# What makes an antibody fit the strand face of this VOC-family protein?

The surface in question is a patch of neighbouring strands, with a helix on one side and loops on the other. It belongs to a VOC family protein from Parvularculaceae, and the binder is an antibody Fv that covers the patch with both chains. Everything below about structure or binding is computed, not measured.

Target sequence: MNDSPAAGAARKRPNMRLEHVNIVVTAIEPTVRFVTAAFPGWRVRGRGNEPFAGMAREWVHVGDDDNYLALTAYDLPPERKGAARDLKSPAPGLAHVGFEVADIDAVVARLRSAGFEPDKWGADHPFRRNVYFLDGEGLEFEFVEYASDDPAEKNSYAQ

Starting design, heavy-chain and light-chain: VH: QVQLQQSGAELMKPGASVKISCKATGYTITDDFIEWVKQRPGHGLEWIGEIYPGSGLTNYNEKFKGKATFTADTSSNTAYMQLSSLTSEDSAVYYCARVPLGSGFKIDYWGQGTSVTVSS VL: DIKMTQSPSSMYASLGERVTITCKASQDISGYLSWFQQKPGKSPKTLIYRANKLLDGVPSRFSGSGSGQDYSLTISSLEYEDMGIYYCLQLGSLPYTFGSGTKLEIK

This is the structural model for those sequences.
Amino acid sequence: MNDSPAAGAARKRPNMRLEHVNIVVTAIEPTVRFVTAAFPGWRVRGRGNEPFAGMAREWVHVGDDDNYLALTAYDLPPERKGAARDLKSPAPGLAHVGFEVADIDAVVARLRSAGFEPDKWGADHPFRRNVYFLDGEGLEFEFVEYASDDPAEKNSYAQ
Amino acid sequence: QVQLQQSGAELMKPGASVKISCKATGYTITDDFIEWVKQRPGHGLEWIGEIYPGSGLTNYNEKFKGKATFTADTSSNTAYMQLSSLTSEDSAVYYCARVPLGSGFKIDYWGQGTSVTVSS
Amino acid sequence: DIKMTQSPSSMYASLGERVTITCKASQDISGYLSWFQQKPGKSPKTLIYRANKLLDGVPSRFSGSGSGQDYSLTISSLEYEDMGIYYCLQLGSLPYTFGSGTKLEIK
């Protein structure tokens, strides 16, 4: 085991963090509109259209300097496009993407101002509040605010 | 109702710089890409590059790096292209054009063009 | 850079004729090809994007086709207002590149 001298001495980076999610969508703009309303610091960071597996596609990265969503839309005729996932289906797939936020009420207020309403609130928990939104493209997003910095309280499953 | 209104014709001397404006009406420039295009008589059309004013993201054709610089002013809803160190080869009509985000790379509106003439 | 070979460089046609203009890309551009019309002293006007999709307000006599490297613009029945120069543009790979143009002249 070797210690690298001075590695990360001026930086407080974790060993790992979830840096992005790549989501296939039927249209890019609705999800971009949703997340930039939720997070004022989020912007389109890049776009491209290089094919994947022989299929024409368009992609966008939307986020800040550190975190982003990758959104991919394939340009296929309607009969070849996959349907958006039915969120009430037991079929394998992405259920939702969750974000920890410092102020859940501010996020909810910004989303309401953009015309989005909470789909549901999470169950009571002494150390967190969470809320779910649908983005108009069939994706579900969760926002979570914790009331404690103690991992034993934040991560409690005994209610 | 969308319009891209460009600044007027410019008569310039070699070695000078010129700044061409592209003012958008009918939409907010932070929503979409702006493409810049050069047209010289007898040389067809050339893509100079693009800017996404919402983030300042730019892509330049390598041929125009160091020649062209893109900026935008979101408060005036205006994109700009500056051309530096002008030579007679920079004499052309310059266009801006819009590509809506997620549109399949659709150029849907063009500016009217700005003529730049470089002469001694 | 992707080279766009546009043919013909000029052509002469009569009212009501079917006109076809072609562009060949030096690499596969996955259908990211647009067609433009330009009349003297005017800015370009987009006719077609994504190889075969008409912009709103473009007459249905215009159509686009093609995939991969080979693309065509067709005017099914030529009208006087169709005179001008036609350009293709590939948007599949940076830097984006135009064809050299086709001048369409009418008797």

Numbering runs sequentially along each chain, so it won't match the usual antibody schemes.

At the centre of the patch is target R47, which the starting design holds with two acids, heavy-chain E35 and E50. Heavy-chain F105 lies over target R47, G48, N49 and E58. Nonpolar contacts form around target V32 and V44, and light-chain R50 and K53 both pair with target D75. Each round starts from the best design so far, which I'll call the reference.

## Heavy-chain loops around target R47 and E58

Round 1 combines heavy-chain T30R, L57N and F105Y. T30 (CDR-H1) has no steady contact, L57 (CDR-H2) packs against target G46, and F105 (CDR-H3) covers target R47, G48, N49 and E58. The predicted grip of the triple variant on the target neither tightens nor loosens, so the reference stays. Y105 keeps its contacts except the one to G48, N57 hydrogen-bonds to the backbone of target R45, and R30 only grazes target W42. Tyrosine probably substitutes smoothly because it keeps the aromatic ring.

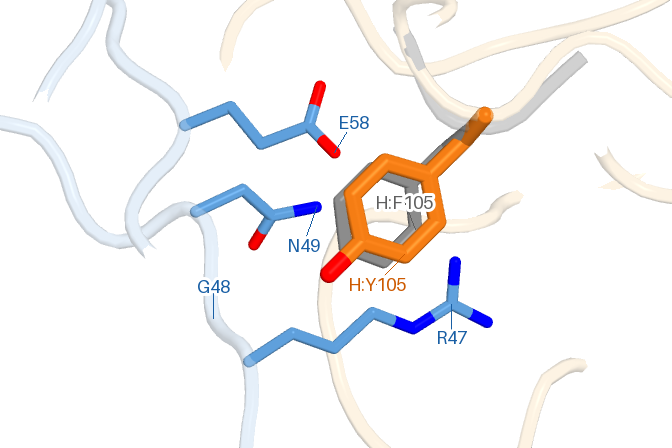
Heavy-chain F105Y beside target R47, G48, N49 and E58, with the old side chain gray, the new one orange and the target residues blue. Here and below, any dashes link polar atoms that lie close in one sampled model; a bond that most other predictions lack is treated as absent in the text.

Round 2 combines heavy-chain F105E with light-chain Y32D and G92D. Light-chain Y32 (CDR-L1) packs on target N49 and its side chain hydrogen-bonds to the backbone of R57; G92 (CDR-L3) makes only slight contact with N49. Next to the reference, this variant is predicted to bind far worse, and it is dropped. The model gives no trustworthy placement, so the new contacts can't be read. Losing two aromatic rings at once is a plausible contributor.

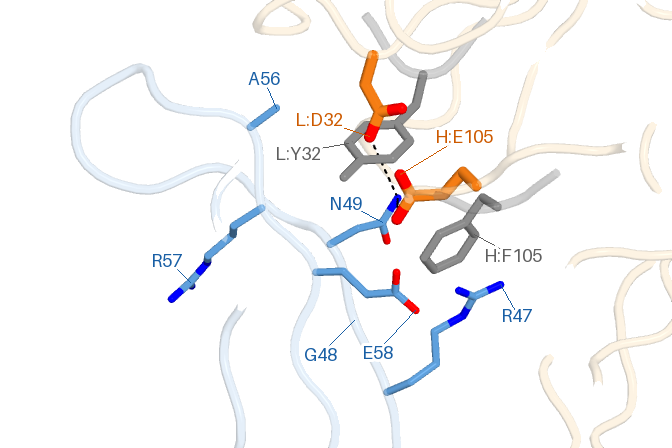
Heavy-chain F105E and light-chain Y32D, with target R47, N49, R57 and E58 among the residues drawn.

Round 3 takes heavy-chain E50N and F105V with light-chain S30I and R50K. Heavy-chain E50 (CDR-H2) forms a salt bridge with target R47, light-chain S30 (CDR-L1) lightly touches P51 and A56, and light-chain R50 (CDR-L2) pairs with D75. Quick pass on this set: it is predicted to hurt binding badly, and the reference stands. The pose is again too uncertain to interpret. E50N removes a negative charge facing R47, which may matter, but four changes came together.

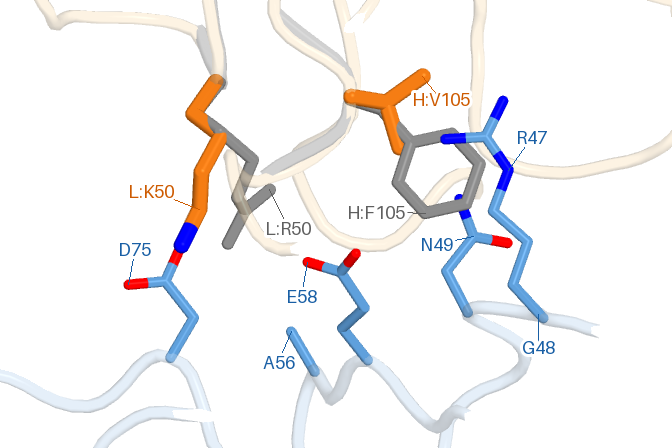
Heavy-chain F105V and light-chain R50K, laid onto the earlier design's pose, near target R47, N49, E58 and D75.

Round 4 combines heavy-chain S55P, G104D and F105E. The S55 side chain (CDR-H2) hydrogen-bonds to the backbone of target V44 and packs on R43, while the backbone of G104 (CDR-H3) hydrogen-bonds to E58. The predicted grip of this variant loosens drastically, so nothing carries forward. No reliable contacts emerge. One possible reason is charge: D104 and E105 would place two acids near target E58.

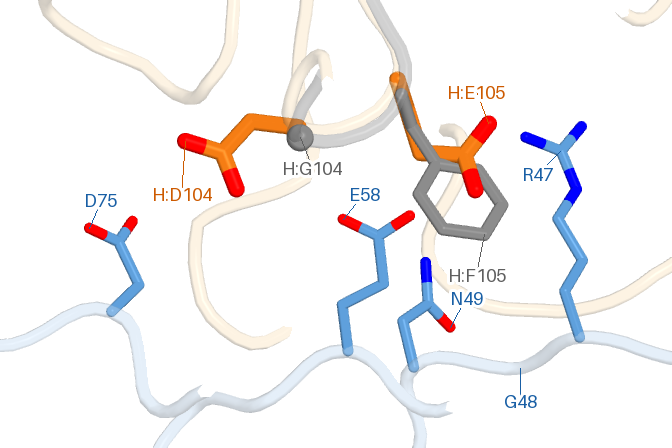
Heavy-chain F105E and G104D, laid onto the earlier design's pose, near target R47, N49, E58 and D75.

## CDR-H1, CDR-H3 and the light-chain edge

Round 5 is heavy-chain T30R alone, at the CDR-H1 position that has no steady contact. Next to the reference, the variant is predicted to bind equally well, and the reference is kept. R30 finds no steady partner either, which fits the flat result.

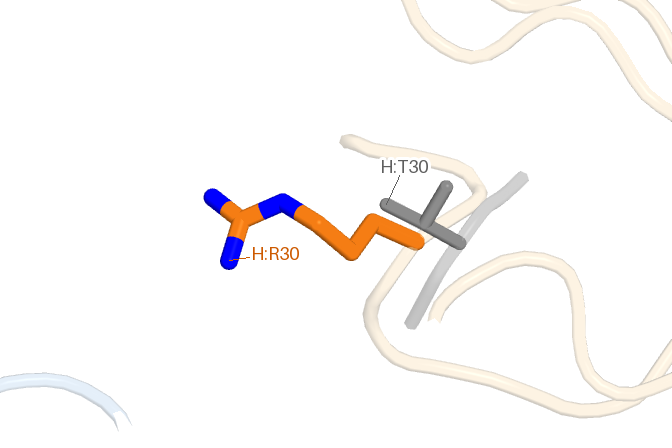
Heavy-chain T30R, with no target residue close enough to be drawn.

Round 6 combines heavy-chain F33T, V99D and G104R. F33 (CDR-H1) packs on target R47, V99 (CDR-H3) sits at the edge of the same residue, and G104 offers its backbone hydrogen bond to E58. Quick pass on the trio: it is predicted to hurt binding severely, and the reference stays. The model can't place the variant with confidence. F33T gives up an aromatic ring over R47, a possible factor that this mixture can't isolate.

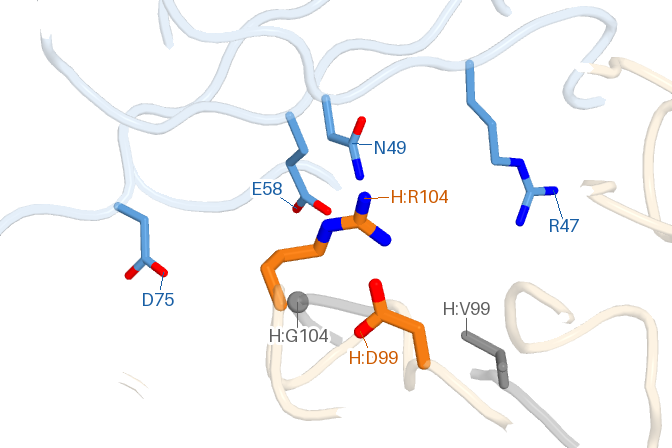
Heavy-chain G104R and V99D, with target R47, N49, E58 and D75.

Round 7 is light-chain S30D alone, at the CDR-L1 residue that lightly touches target P51 and A56. The predicted grip of the S30D variant loosens dramatically, and it is set aside. No dependable pose comes back, but with a single substitution the loss belongs to S30D. The likely reason is that a charged acid sits poorly beside nonpolar proline and alanine.

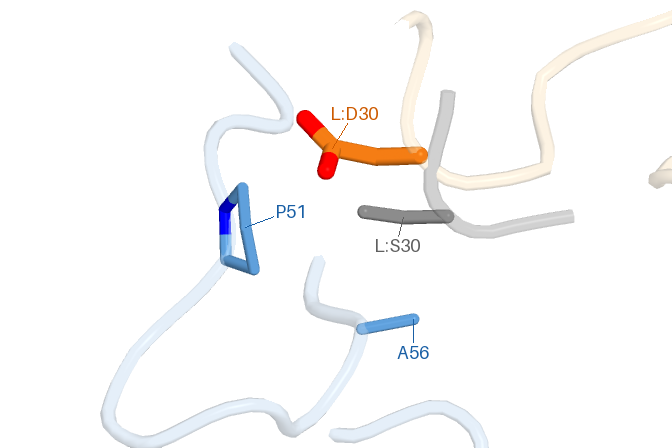
Light-chain S30D beside target P51 and A56.

Round 8 combines heavy-chain L101S and F105W with light-chain Y32F. L101 (CDR-H3) packs on target V32 and V44; F105 and Y32 have the contacts already described. Next to the reference, the variant is predicted to bind much worse, so it goes no further. Its contacts are unresolved. L101S swaps a greasy side chain for a small polar one against two valines, which could contribute.

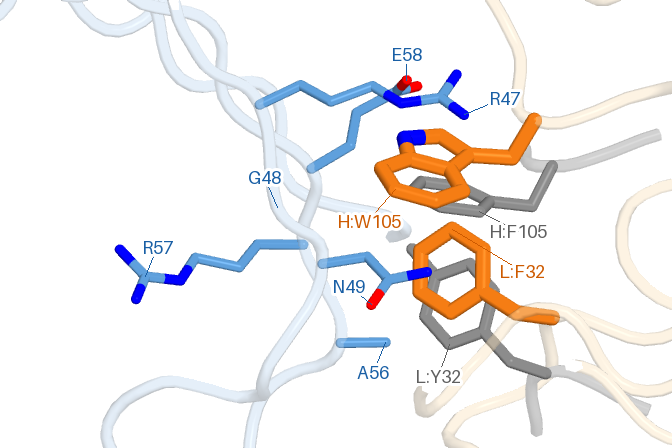
Heavy-chain F105W and light-chain Y32F, with target R47, N49, R57 and E58 among the residues drawn.

## Heavy-chain F105 and the loops beside it

Round 9 is heavy-chain F105I alone, on the ring that covers target R47, G48, N49 and E58. Quick pass on F105I: it is predicted to hurt binding heavily, and the reference holds. The model is unsure of the pose, yet the loss can be pinned on this position. Isoleucine is nonpolar but not aromatic, so the flat ring itself seems to matter.

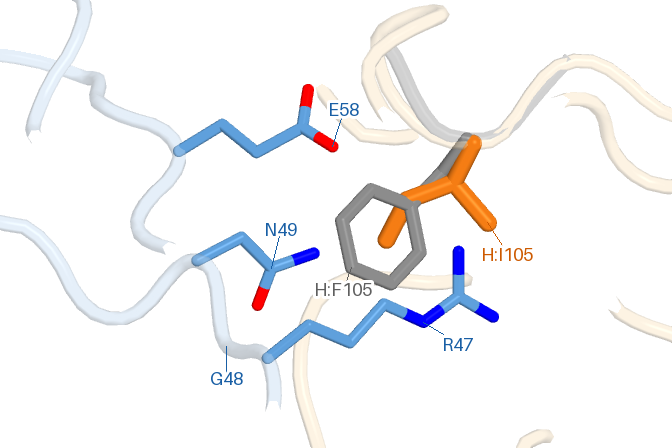
Heavy-chain F105I, laid onto the earlier design's pose, near target R47, G48, N49 and E58.

Round 10 combines heavy-chain G54S, L101Y, G102N and F105W. G54 (CDR-H2) only brushes target R43, L101 packs on V32 and V44, and the backbone of G102 (CDR-H3) hydrogen-bonds to E58. The variant's predicted grip on the target loosens greatly, leaving the reference unchanged. There is no clear set of contacts to inspect. Three neighbouring CDR-H3 residues all get bulkier, so crowding is a reasonable guess.

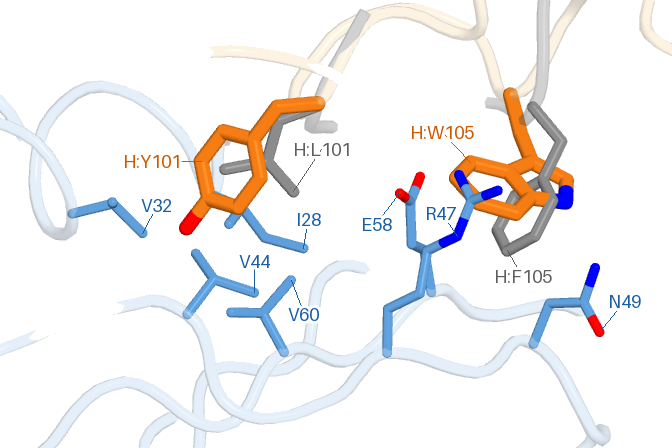
Heavy-chain L101Y and F105W, laid onto the earlier design's pose, with target V32, V44, R47 and E58 among the residues drawn.

Round 11 combines heavy-chain T30R and F105Y with light-chain S30A and Y32F. In the reference, heavy-chain T30 is idle, F105 covers the R47–E58 area, light-chain S30 lightly touches target P51 and A56, and Y32 contacts N49 and the R57 backbone. Next to the reference, the variant is predicted to bind better, and all four substitutions carry forward. A30 now packs on P51, F32 keeps N49 but loses the hydrogen bond to R57, and Y105 holds R47, N49 and E58. Nonpolar A30 against proline may help, though the gain can't be assigned to one change.

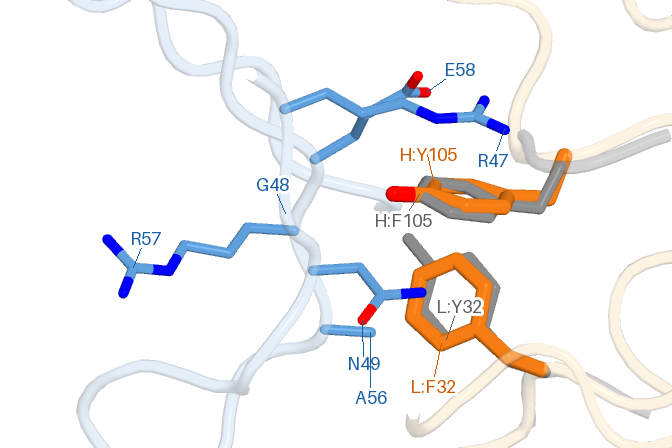
Heavy-chain F105Y and light-chain Y32F, with target R47, N49, R57 and E58 among the residues drawn.

Round 12 adds heavy-chain L57N and G104N and light-chain G92R. L57 packs on target R45 and G46, G104 gives a backbone hydrogen bond to E58, and G92 hardly reaches N49. Quick pass on the three: they are predicted to help binding, and all become part of the reference. N104 keeps the backbone bond and also packs on D75, R92 hydrogen-bonds to N49 and packs on N49 and E50, while N57 makes only light contact. The positive charge of R92 near acidic E50 is a plausible part of the gain.

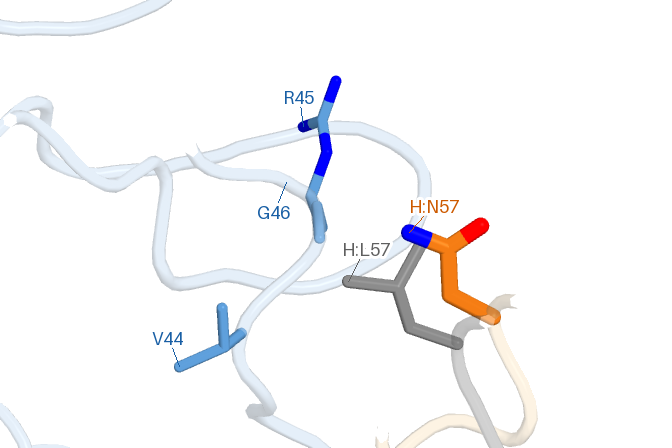
Heavy-chain L57N beside target V44, R45 and G46.

## CDR-H2 and the outer contacts

Round 13 is heavy-chain Y52V alone, in CDR-H2, where Y52 packs on target V44. The predicted grip of the Y52V variant on the target tightens, and V52 carries forward. It still packs on V44, where heavy-chain D31 and F33 now pack too, and heavy-chain R30 gains a hydrogen bond to target T36. The G102 backbone bond to E58 disappears. The smaller side chain probably leaves room for its neighbours around V44.

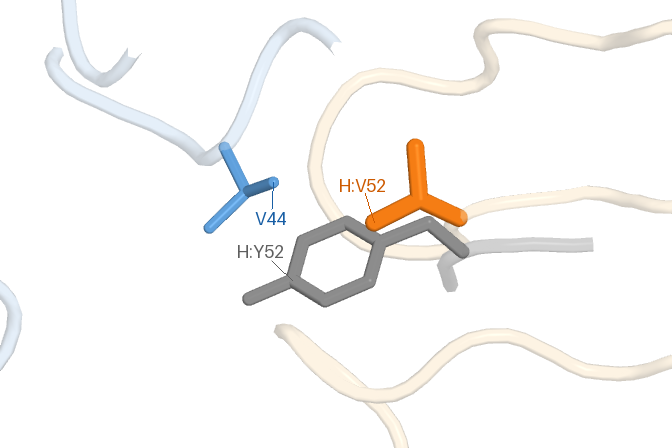
Heavy-chain Y52V beside target V44.

Round 14 combines heavy-chain L101A and S103P with light-chain F32W and R50N. L101 now packs on target I28, E29, V32 and V44, S103 (CDR-H3) just reaches E58, F32 packs on N49 and A56, and R50 pairs with D75. Next to the reference, the variant is predicted to bind far worse, and it is discarded. The new contacts are too uncertain to describe. R50N removes the charge that pairs with D75, one possible cause among four changes.

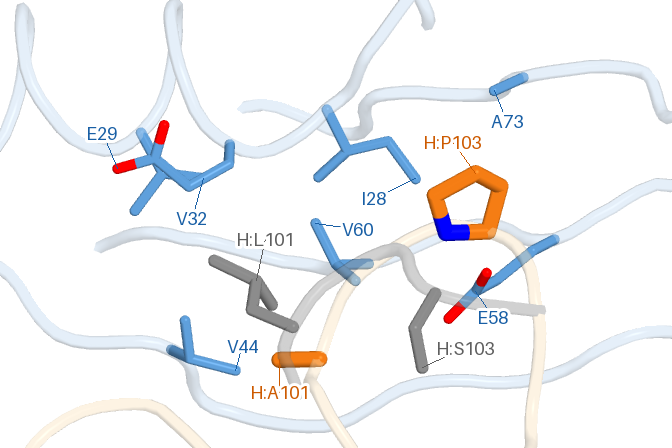
Heavy-chain L101A and S103P, laid onto the earlier design's pose, with target I28, V32, V44 and E58 among the residues drawn.

Round 15 combines heavy-chain G54T and N57G with light-chain K53V. G54 brushes target R43, the N57 side chain hydrogen-bonds to the backbone of R45, and K53 (CDR-L2) pairs with D75. Quick pass on this trio: it is predicted to hurt binding strongly, so the reference stays. T54 adds nothing steady, while G57 and V53 lose their contacts altogether. Heavy-chain R30 also lets go of T36 and R43, though S55 now packs on R43. Losing polar and charged partners probably contributes, but the shares can't be separated.

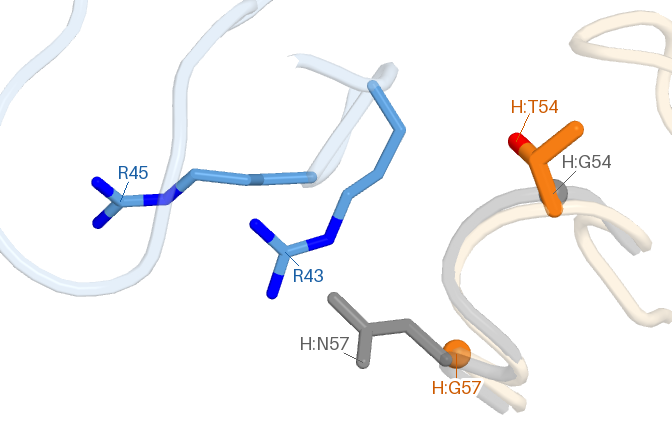
Heavy-chain G54T and N57G beside target R43 and R45.

Round 16 combines heavy-chain F33I and V99L with light-chain L91E and R92K. F33 packs on target V44, G46 and R47, V99 skirts R47, the L91 backbone (CDR-L3) hydrogen-bonds to N49, and R92 hydrogen-bonds to N49 while packing on N49, E50 and P51. The predicted grip of this variant loosens severely, and none of it is kept. No settled pose explains how. F33I again costs an aromatic ring, which may be part of it.

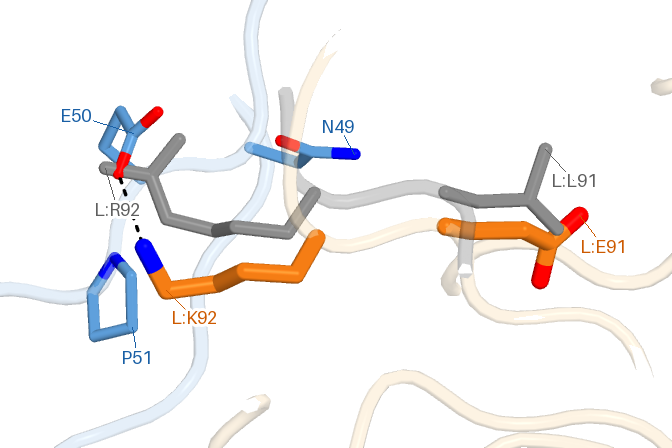
Light-chain R92K and L91E beside target N49, E50 and P51.

The overall best is therefore the reference from round 13. It carries heavy-chain T30R, Y52V, L57N, G104N and F105Y plus light-chain S30A, Y32F and G92R, and it is predicted to bind far better than the starting design.

Final design, heavy-chain and light-chain: VH: QVQLQQSGAELMKPGASVKISCKATGYTIRDDFIEWVKQRPGHGLEWIGEIVPGSGNTNYNEKFKGKATFTADTSSNTAYMQLSSLTSEDSAVYYCARVPLGSNYKIDYWGQGTSVTVSS VL: DIKMTQSPSSMYASLGERVTITCKASQDIAGFLSWFQQKPGKSPKTLIYRANKLLDGVPSRFSGSGSGQDYSLTISSLEYEDMGIYYCLQLRSLPYTFGSGTKLEIK

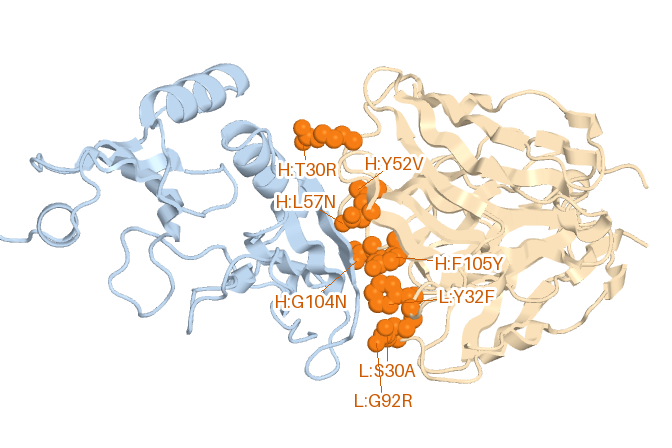
The whole final complex, with the target pale blue, the binder pale orange and the side chains that differ from the start shown as orange spheres.

## What this target surface asks of a binder

For target R47, the predictions favor heavy-chain acids at E35 and E50 and aromatic rings at 33 and 105. Position 105 has the firmest evidence: isoleucine alone is predicted to cost a lot, while tyrosine is tolerated. Valine, glutamate and tryptophan appear only in poorly ranked mixtures, so the case against each is weaker.

Around target V44, they favor a compact nonpolar side chain at heavy-chain 52, the one gain isolated to a single change. Leucine at heavy-chain 101 also looks worth keeping, since serine, tyrosine and alanine all came in losing mixtures. Nearby, N57 can reach the R45 backbone. Arginine at heavy-chain 30 does nothing by itself at first, and finds T36 only in the later context, despite sitting close to like-charged R43.

On the light-chain side, position 30 should stay small and uncharged beside P51 and A56, and aspartate there is the clearest thing to avoid. Phenylalanine suits position 32 in the best design. Positive charges at 50 and 53 match D75, and arginine at 92 fits beside N49 and E50, though these three rest on combined changes. Heavy-chain 104 accepts asparagine, while aspartate and arginine were seen only in losing sets. Overall, the predictions favor keeping the charge pairs and the aromatic cover over R47, and making small, well-matched changes around them.